Side-chain replacements in a nanobody modeled against ribosome-binding factor A

The target is ribosome-binding factor A from a Gammaproteobacteria bacterium.

Target sequence: MPREFTRNVRIAEAIRRITAPEIDSLARAAGLGMVTITDVNVASDLSIACIYVSVYGTSSAPTKLEPLRDALPQLRSKVAHELRLKKMPKLIFELDKSVSHGARISELLSSPKSRH

Starting nanobody (both chains are numbered sequentially): QVQLQESGGGLVQAGGSLRLSCAASGSTSNIKDMGWYRQAPGKEREFVAGISRGGDADYADSVKGRFTISRDNAKNTVYLQMNSLKPEDTAVYYCAVQTTVPPFRGSPAPMYRFYWGQGTQVTVSS

The predicted pose of the binder on its target:
């Protein structure tokens, strides 16, 4: 449905754009190393949006994403404010496991350069 | 992962025509909608045209009647035929695709992921 295409694209791009600097700042402050958003997946009904992140150069901690998860209410508020959405998705973080898995590293090396 | 490559941009006189192409490669089996956005200097990126897998098309009001979107599902390629071009159409044109991914943690709603091309410049001189 092209109408859902425009709505959901705008929401996914806004989530990536608005949250990336905050995530970078929080990751530096929490000693998580370099954190990159690899995907934003949005439910068709806008109930949920999943922000996938990868983490490099980290010191080991039991819950690497906890500092980011603690900031979710503020991140959600910033996104909702800019987009003026009637229904703002719940935001969640998930770890993108593709970089830490050997088979996934091989797949990345076979991909076009645009995604180093 | 889906990679997108736009082509067909360039410099054209007002009233002229261009045809943009965007080929998708990689994990293309879950591509749903494909489309075009554009961004002029100092402006936000705006929707131009979109087309479903079944061929249902939608257009921004500013391009209706002048632009035609089409797709070739066998080649995973979307096209934008741009006729009667105006200087206001000058922008970087971005291909975009929407893919479906598995529902999150048992949610019944499908999840969408979006991919973008690097853009192709269209310049319309008066």
């Amino acid at each position: 449905m092209p109408r859902e295409f425009t709505r959901n694209v705008r929401i996914a791009e806004a989530i990536r754009r608005i949250t990336a600097p905050e995530i970078d700042s929080l990751a530096r402050a929490a000693g998580l190393g370099m954190v990159t958003i690899t995907d934003v997946n949005v439910a068709s009904d806008l109930s949920i949006a999943c922000i996938y992140v990868s983490v490099y150069g980290t010191s080991s901690a039991p819950t690497k994403l906890e500092p980011l998860r603690d900031a979710l209410p503020q991140l959600r508020s910033k996104v909702a404010h800019e987009l003026r959405l009637k229904k703002m998705p719940k935001l969640i973080f998930e770890l993108d496991k593709s970089v830490s898995h050997g088979a996934r590293i091989s797949e990345l090396l076979s991909s076009p350069k645009s995604r180093h | 992962q889906v990679q997108l490559q736009e082509s067909g941009g360039g410099l054209v006189q007002a009233g002229g025509s261009l045809r943009l192409s965007c080929a998708a490669s990689g994990s293309t089996s879950n591509i749903k909608d494909m489309g075009w956005y554009r961004q002029a200097p100092g402006k936000e990126r705006e929707f131009v045209a979109g087309i479903s897998r079944g061929g249902d098309a939608d257009y921004a009001d500013s391009v209706k009647g002048r632009f035609t979107i089409s797709r070739d599902n066998a080649k995973n390629t979307v096209y934008l035929q741009m006729n009667s071009l105006k200087p206001e159409d000058t922008a970087v044109y971005y291909c975009a695709v929407q893919t479906t991914v598995p529902p999150f943690r048992g949610s019944p709603a499908p999840m969408y992921r979006f991919y973008w091309g690097q853009g192709t410049q269209v310049t319309v001189s008066s």

All structures and changes in binding described here are predictions rather than measurements.

1. The binder receives Ala57→Arg in CDR2 and Ala96→Met in CDR3. Ala57 grazes target Pro2, and Ala96 rests on target Phe5. When the pair is modeled, the complex is stabilized, and this candidate becomes the reference. Arg57 has no lasting contact, Met96 reaches target Phe5 and Val9, and binder Tyr37 loses Phe5. Methionine may cover this hydrophobic helix face better, although neither replacement is tested alone.

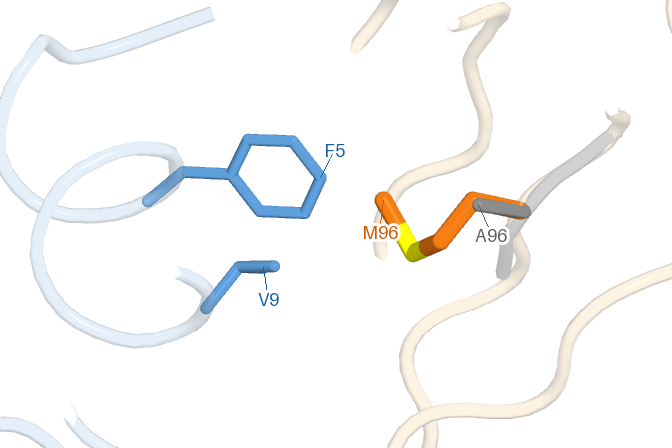
Ala96→Met beside target Phe5 and Val9, with the old binder laid onto the new pose (old side chain gray, new orange, target residues blue). Here and below, any dashes link polar atoms that lie close in one sampled model; only those that persist from model to model count as bonds in the text.

2. Phe114→Tyr alters a CDR3 ring lying against target Asn8, Val9 and Ala12. It yields a far looser predicted binder, and the reference stands. No reliable pose emerges; the helix may leave no room for the hydroxyl.

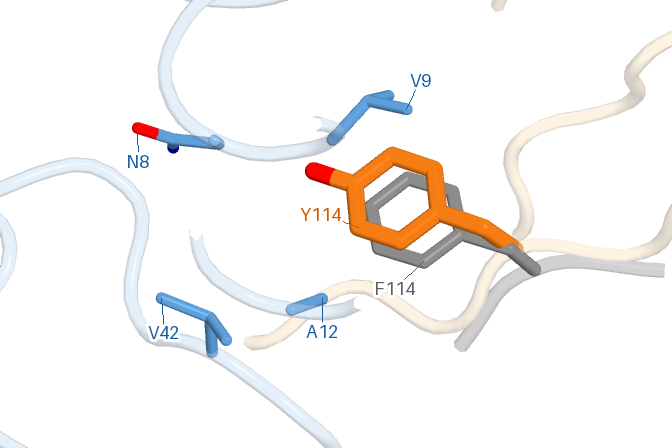
Phe114→Tyr with target Asn8, Val9, Ala12 and Val42.

3. The replacement Tyr112→Trp is made in CDR3, where tyrosine touches target Ser44 and shares a backbone hydrogen bond with Val42. The predicted outcome is a decline in binding. Tryptophan keeps both contacts and adds target Glu4 and Asn8, and binder Ala109 meets target Asp45. However, framework Arg45 loses its salt bridge to target Glu13, which may outweigh these gains.

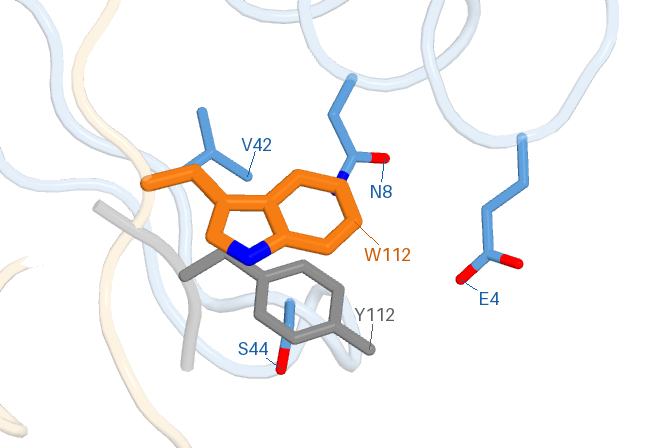
Tyr112→Trp with target Glu4, Asn8, Val42 and Ser44.

4. Gly50→Leu in CDR2 accompanies Ala109→Arg in CDR3. Gly50 has no persistent contact, while Ala109 skims target Ala43, Ser44 and Asp45. The pair strongly disfavors modeled binding. The candidate cannot be placed with confidence, and added bulk at either small residue could be responsible.

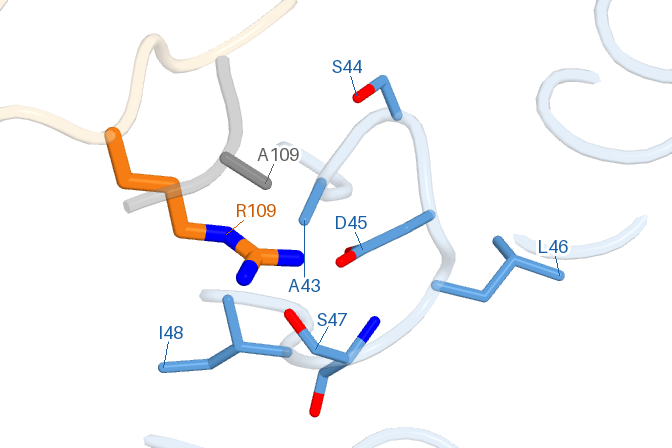
Ala109→Arg, laid onto the earlier pose, beside target Ala43 through Ile48.

5. Pro110→Arg changes a CDR3 residue whose backbone hydrogen-bonds to that of target Ser44. When it is modeled, the complex is greatly destabilized. No dependable pose results. Proline's rigidity may hold the loop in shape for this pairing.

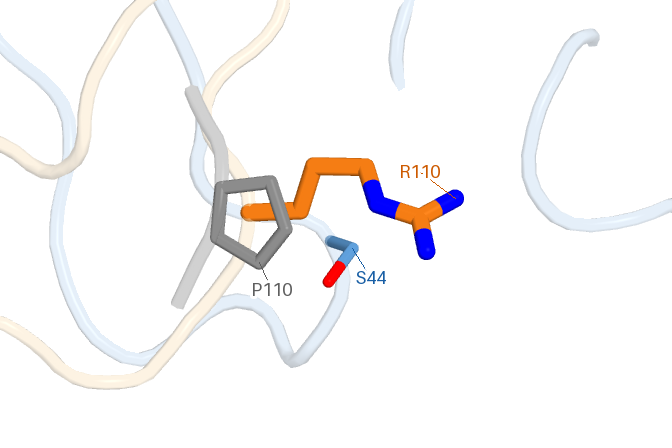
Pro110→Arg with target Ser44.

6. Arg57→Leu is combined with Arg113→Trp. Arg57 lacks a steady partner, whereas Arg113 in CDR3 forms a salt bridge with target Asp39. The combination is predicted to yield a much looser binder. Its pose is uncertain; loss of the charge pair is a plausible cause, but the two effects are not separated.

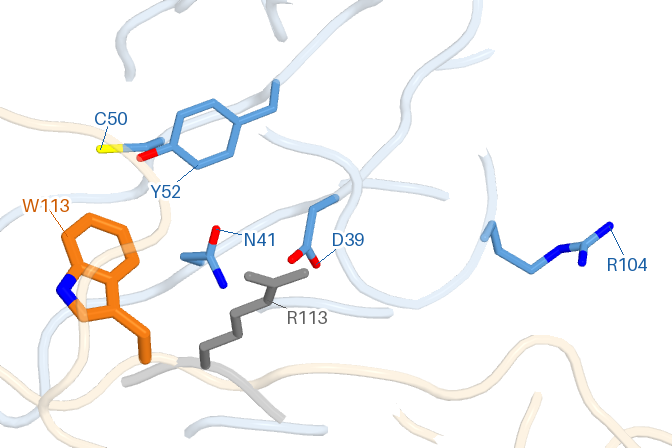
Arg113→Trp with target Asp39, Asn41, Cys50, Tyr52 and Arg104.

7. Tyr112→Lys replaces the ring beside target Ser44, on the residue whose backbone pairs with target Val42. The computed outcome is a steep decline in binding. No trustworthy pose is found. A flexible, charged chain may support the backbone pairing less well than tyrosine.

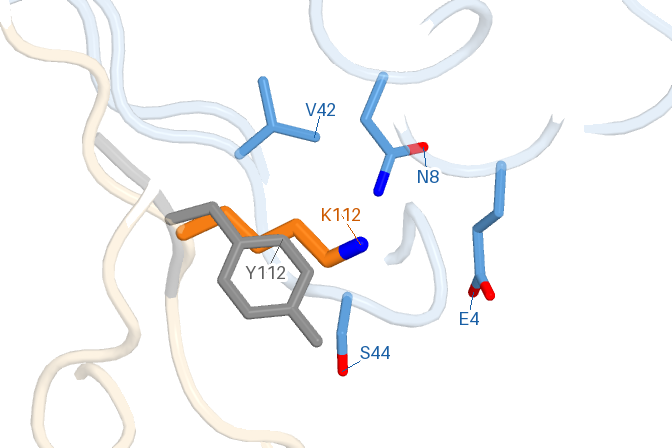
Tyr112→Lys with target Glu4, Asn8, Val42 and Ser44.

8. Asp58→Tyr alters a CDR2 residue that contacts target Met1. The replacement heavily disfavors predicted binding. Without a credible pose the cause is unclear, though a small acidic group may suit the target's amino terminus better than a large ring.

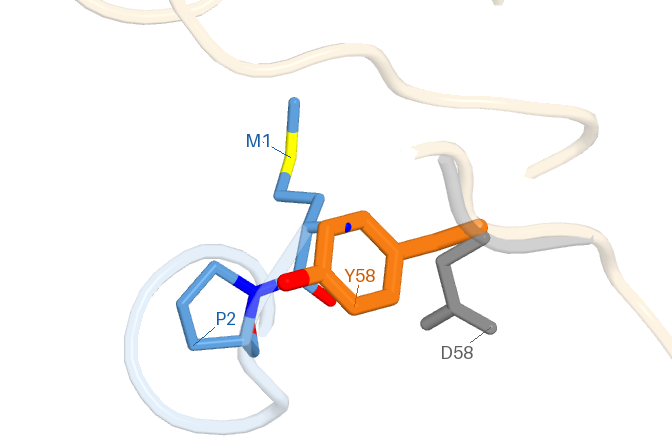
Asp58→Tyr, laid onto the earlier pose, beside target Met1 and Pro2.

9. Tyr112→Arg and Arg113→Ser replace neighbors, the first engaging target Val42 and Ser44, the second target Asp39. When both are modeled, the complex is destabilized. Arg112 keeps the backbone bond but loses Ser44, and Ser113 offers Asp39 a hydrogen bond in place of the salt bridge. Binder Gln98 gains a hydrogen bond to the target Phe5 backbone and binder Ala109 meets target Asp45, apparently without making up the loss.

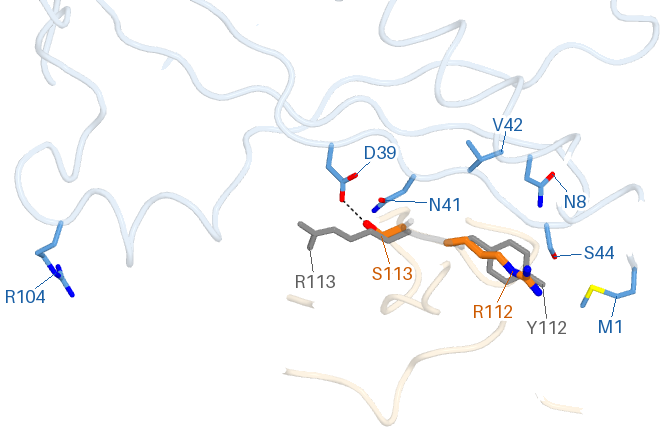
Tyr112→Arg and Arg113→Ser with target residues including Asp39, Asn41, Val42 and Ser44.

10. Met111→Tyr alters a CDR3 side chain nestled among target Asn41, Val42, Ala43 and Ile48. It yields a far looser binder in the prediction. No convincing pose remains, suggesting that a rigid ring fits these strands less well than pliable methionine.

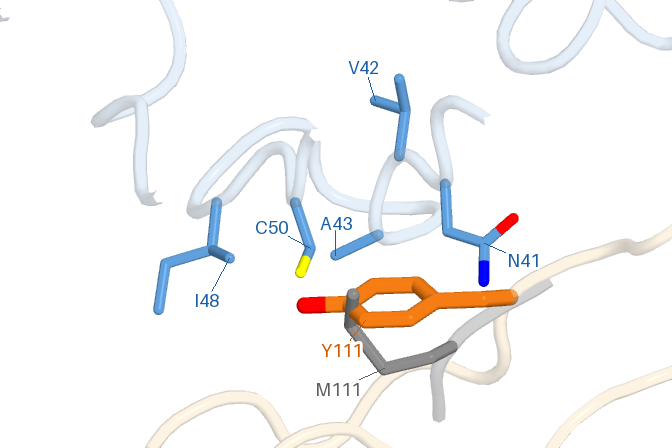
Met111→Tyr with target Asn41, Val42, Ala43, Ile48 and Cys50.

11. A single change, Arg113→Asn, is made to the salt-bridge partner of target Asp39. The expected outcome for binding is a decline. Asn113 hydrogen-bonds to Asp39 and touches target Asn41, while binder Ala109 gains target Asp45. A neutral hydrogen bond seems an incomplete substitute for the charge pair.

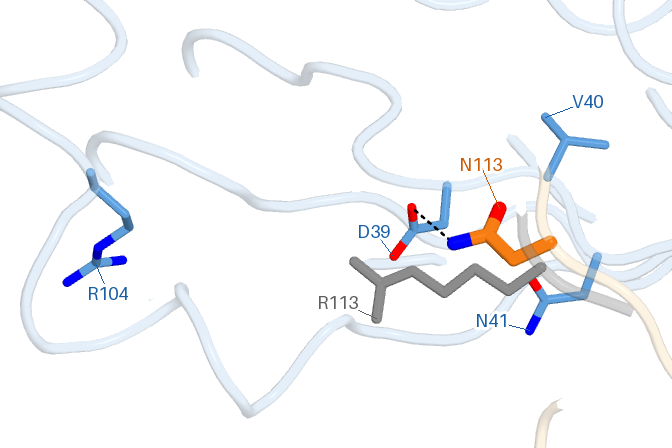
Arg113→Asn with target Asp39, Val40, Asn41 and Arg104.

12. Phe104→Tyr modifies a CDR3 ring lying on target Ile48, Cys50, Ile92 and Glu94. It favors predicted binding, and the candidate becomes the reference. Tyr104 retains these contacts and hydrogen-bonds to Glu94. The hydroxyl probably helps because a carboxylate sits at the edge of this hydrophobic patch.

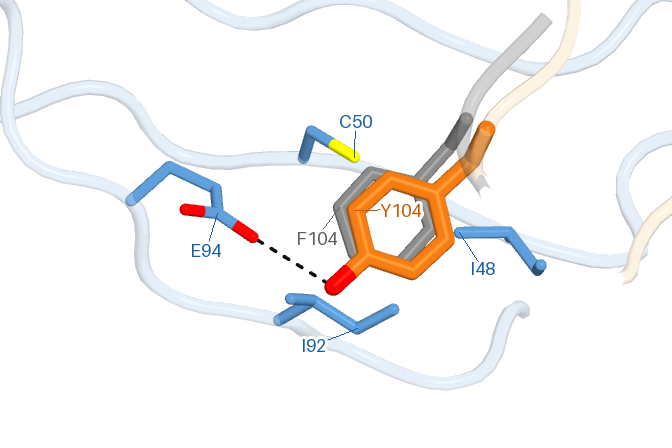
Phe104→Tyr with target Ile48, Cys50, Ile92 and Glu94.

13. Gln98→Tyr changes a CDR3 residue resting against target Phe5. When it is modeled, the complex is destabilized, and the reference is kept. Tyr98 touches the same residue, so the contacts do not explain the result.

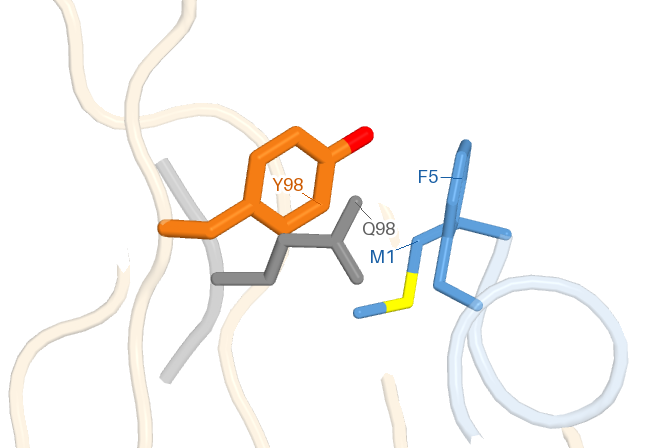
Gln98→Tyr with target Met1 and Phe5.

14. Met111→Phe replaces a side chain that now contacts target Asn41, Val42, Ala43 and Cys50. It yields a much looser predicted binder. Phe111 trades Cys50 for target Ile48, which binder Tyr104 loses, and the binder Pro110 backbone gains a hydrogen bond to target Ser44. As with tyrosine here, the ring may be too bulky, perhaps crowding Tyr104.

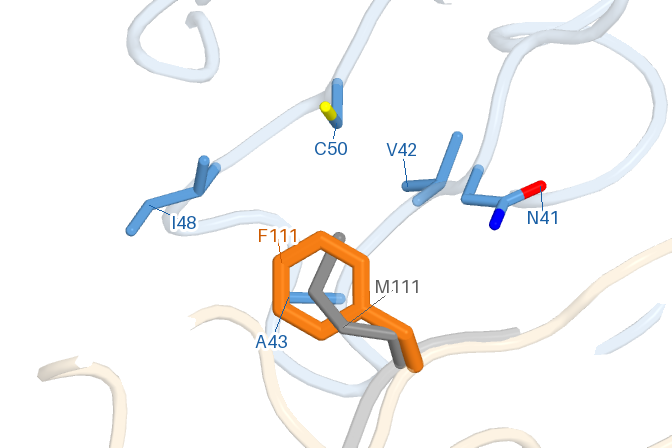
Met111→Phe with target Asn41, Val42, Ala43, Ile48 and Cys50.

15. Arg113→Pro is introduced where arginine touches target Asn41 and pairs with Asp39. The predicted outcome is a sharp decline in binding. The pose is unresolved. Besides removing the charge, proline may distort the backbone next to the bond between binder Tyr112 and target Val42.

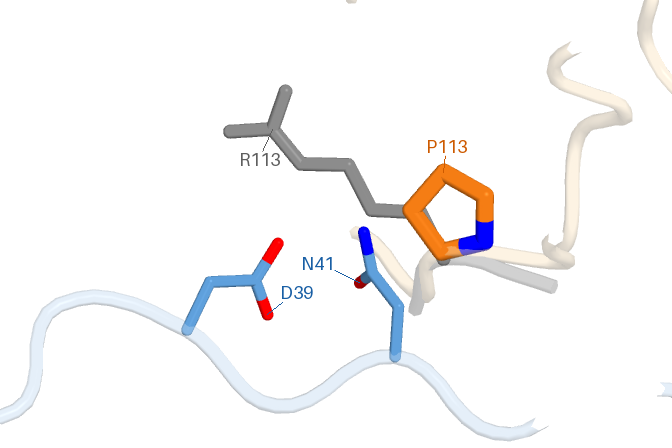
Arg113→Pro with target Asp39 and Asn41.

16. Ser107→Tyr alters a CDR3 residue that only brushes target Ser47 and Ile48. It favors computed binding, and this candidate becomes the reference. Tyr107 lies against both residues, and binder Met111 regains Ile48. The ring likely covers surface that serine is too short to reach.

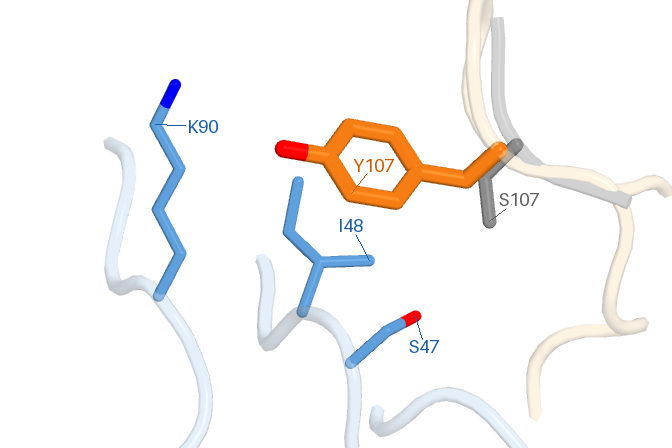
Ser107→Tyr with target Ser47, Ile48 and Lys90.

17. Met96→Ala is paired with Gln98→Met. Met96 contacts target Phe5 and Val9, while Gln98 now scarcely reaches Phe5. When the pair is modeled, the complex is about as stable as before, and the reference stands. Ala96 loses Val9 but keeps Phe5, which Met98 also meets. Target Glu4 gains a salt bridge with binder Lys32 and a contact with binder Tyr112. Gains and losses may cancel.

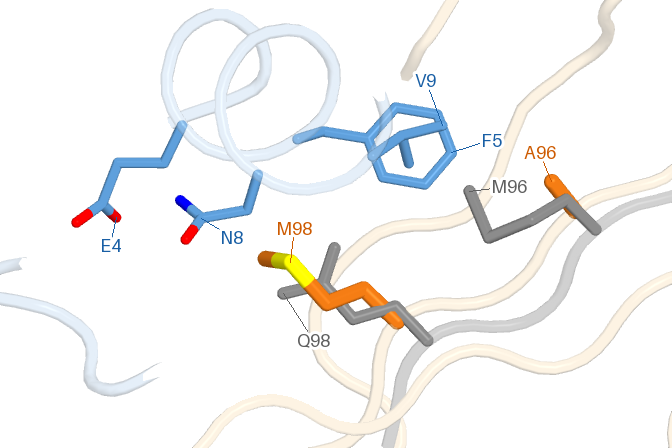
Met96→Ala and Gln98→Met with target Glu4, Phe5, Asn8 and Val9.

The best design carries Ala57→Arg, Ala96→Met, Phe104→Tyr and Ser107→Tyr. It has a confidently modeled interface and is predicted to bind far better than the starting nanobody.

Final sequence: QVQLQESGGGLVQAGGSLRLSCAASGSTSNIKDMGWYRQAPGKEREFVAGISRGGDRDYADSVKGRFTISRDNAKNTVYLQMNSLKPEDTAVYYCMVQTTVPPYRGYPAPMYRFYWGQGTQVTVSS

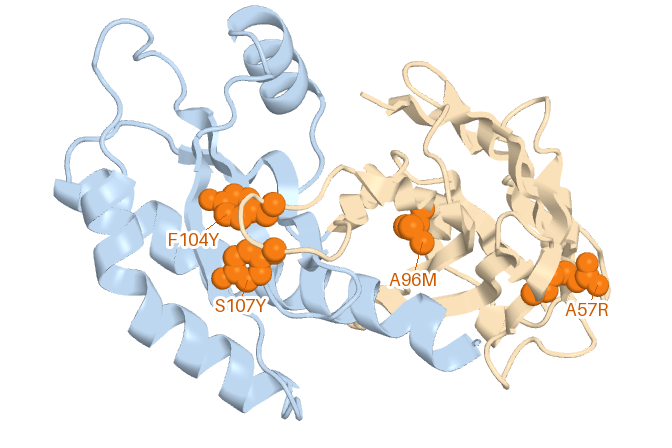
The final complex, with the target pale blue, the binder pale orange and side chains that differ from the start as orange spheres.

The predictions favor a binder whose CDR3 spans both the target's amino-terminal helix and its strands. On the helix, target Phe5, Val9 and Ala12 call for hydrophobic cover, supplied by binder Tyr37, Phe47, Met96, Phe114 and Trp116, while binder Arg45 pairs with target Glu13. Alanine at binder position 96 serves about equally well when position 98 is methionine.

Along the strands and their connecting loop, the favored binder keeps Pro110 and Tyr112 for backbone pairing, flexible Met111 for packing, and positively charged Arg113 opposite target Asp39. The gains traceable to single replacements both lie around target Ile48: binder Tyr104 adds a hydrogen bond to target Glu94, and binder Tyr107 turns a glancing contact into packing.

The predictions disfavor aromatic rings at binder position 111, loss of the charge at 113, tryptophan or lysine at 112, arginine at 110, and tyrosine at 58, 98 or 114. Every candidate that alters positions 110 through 114 is predicted to bind less well, so the favored course is to preserve that segment and add contacts beside it.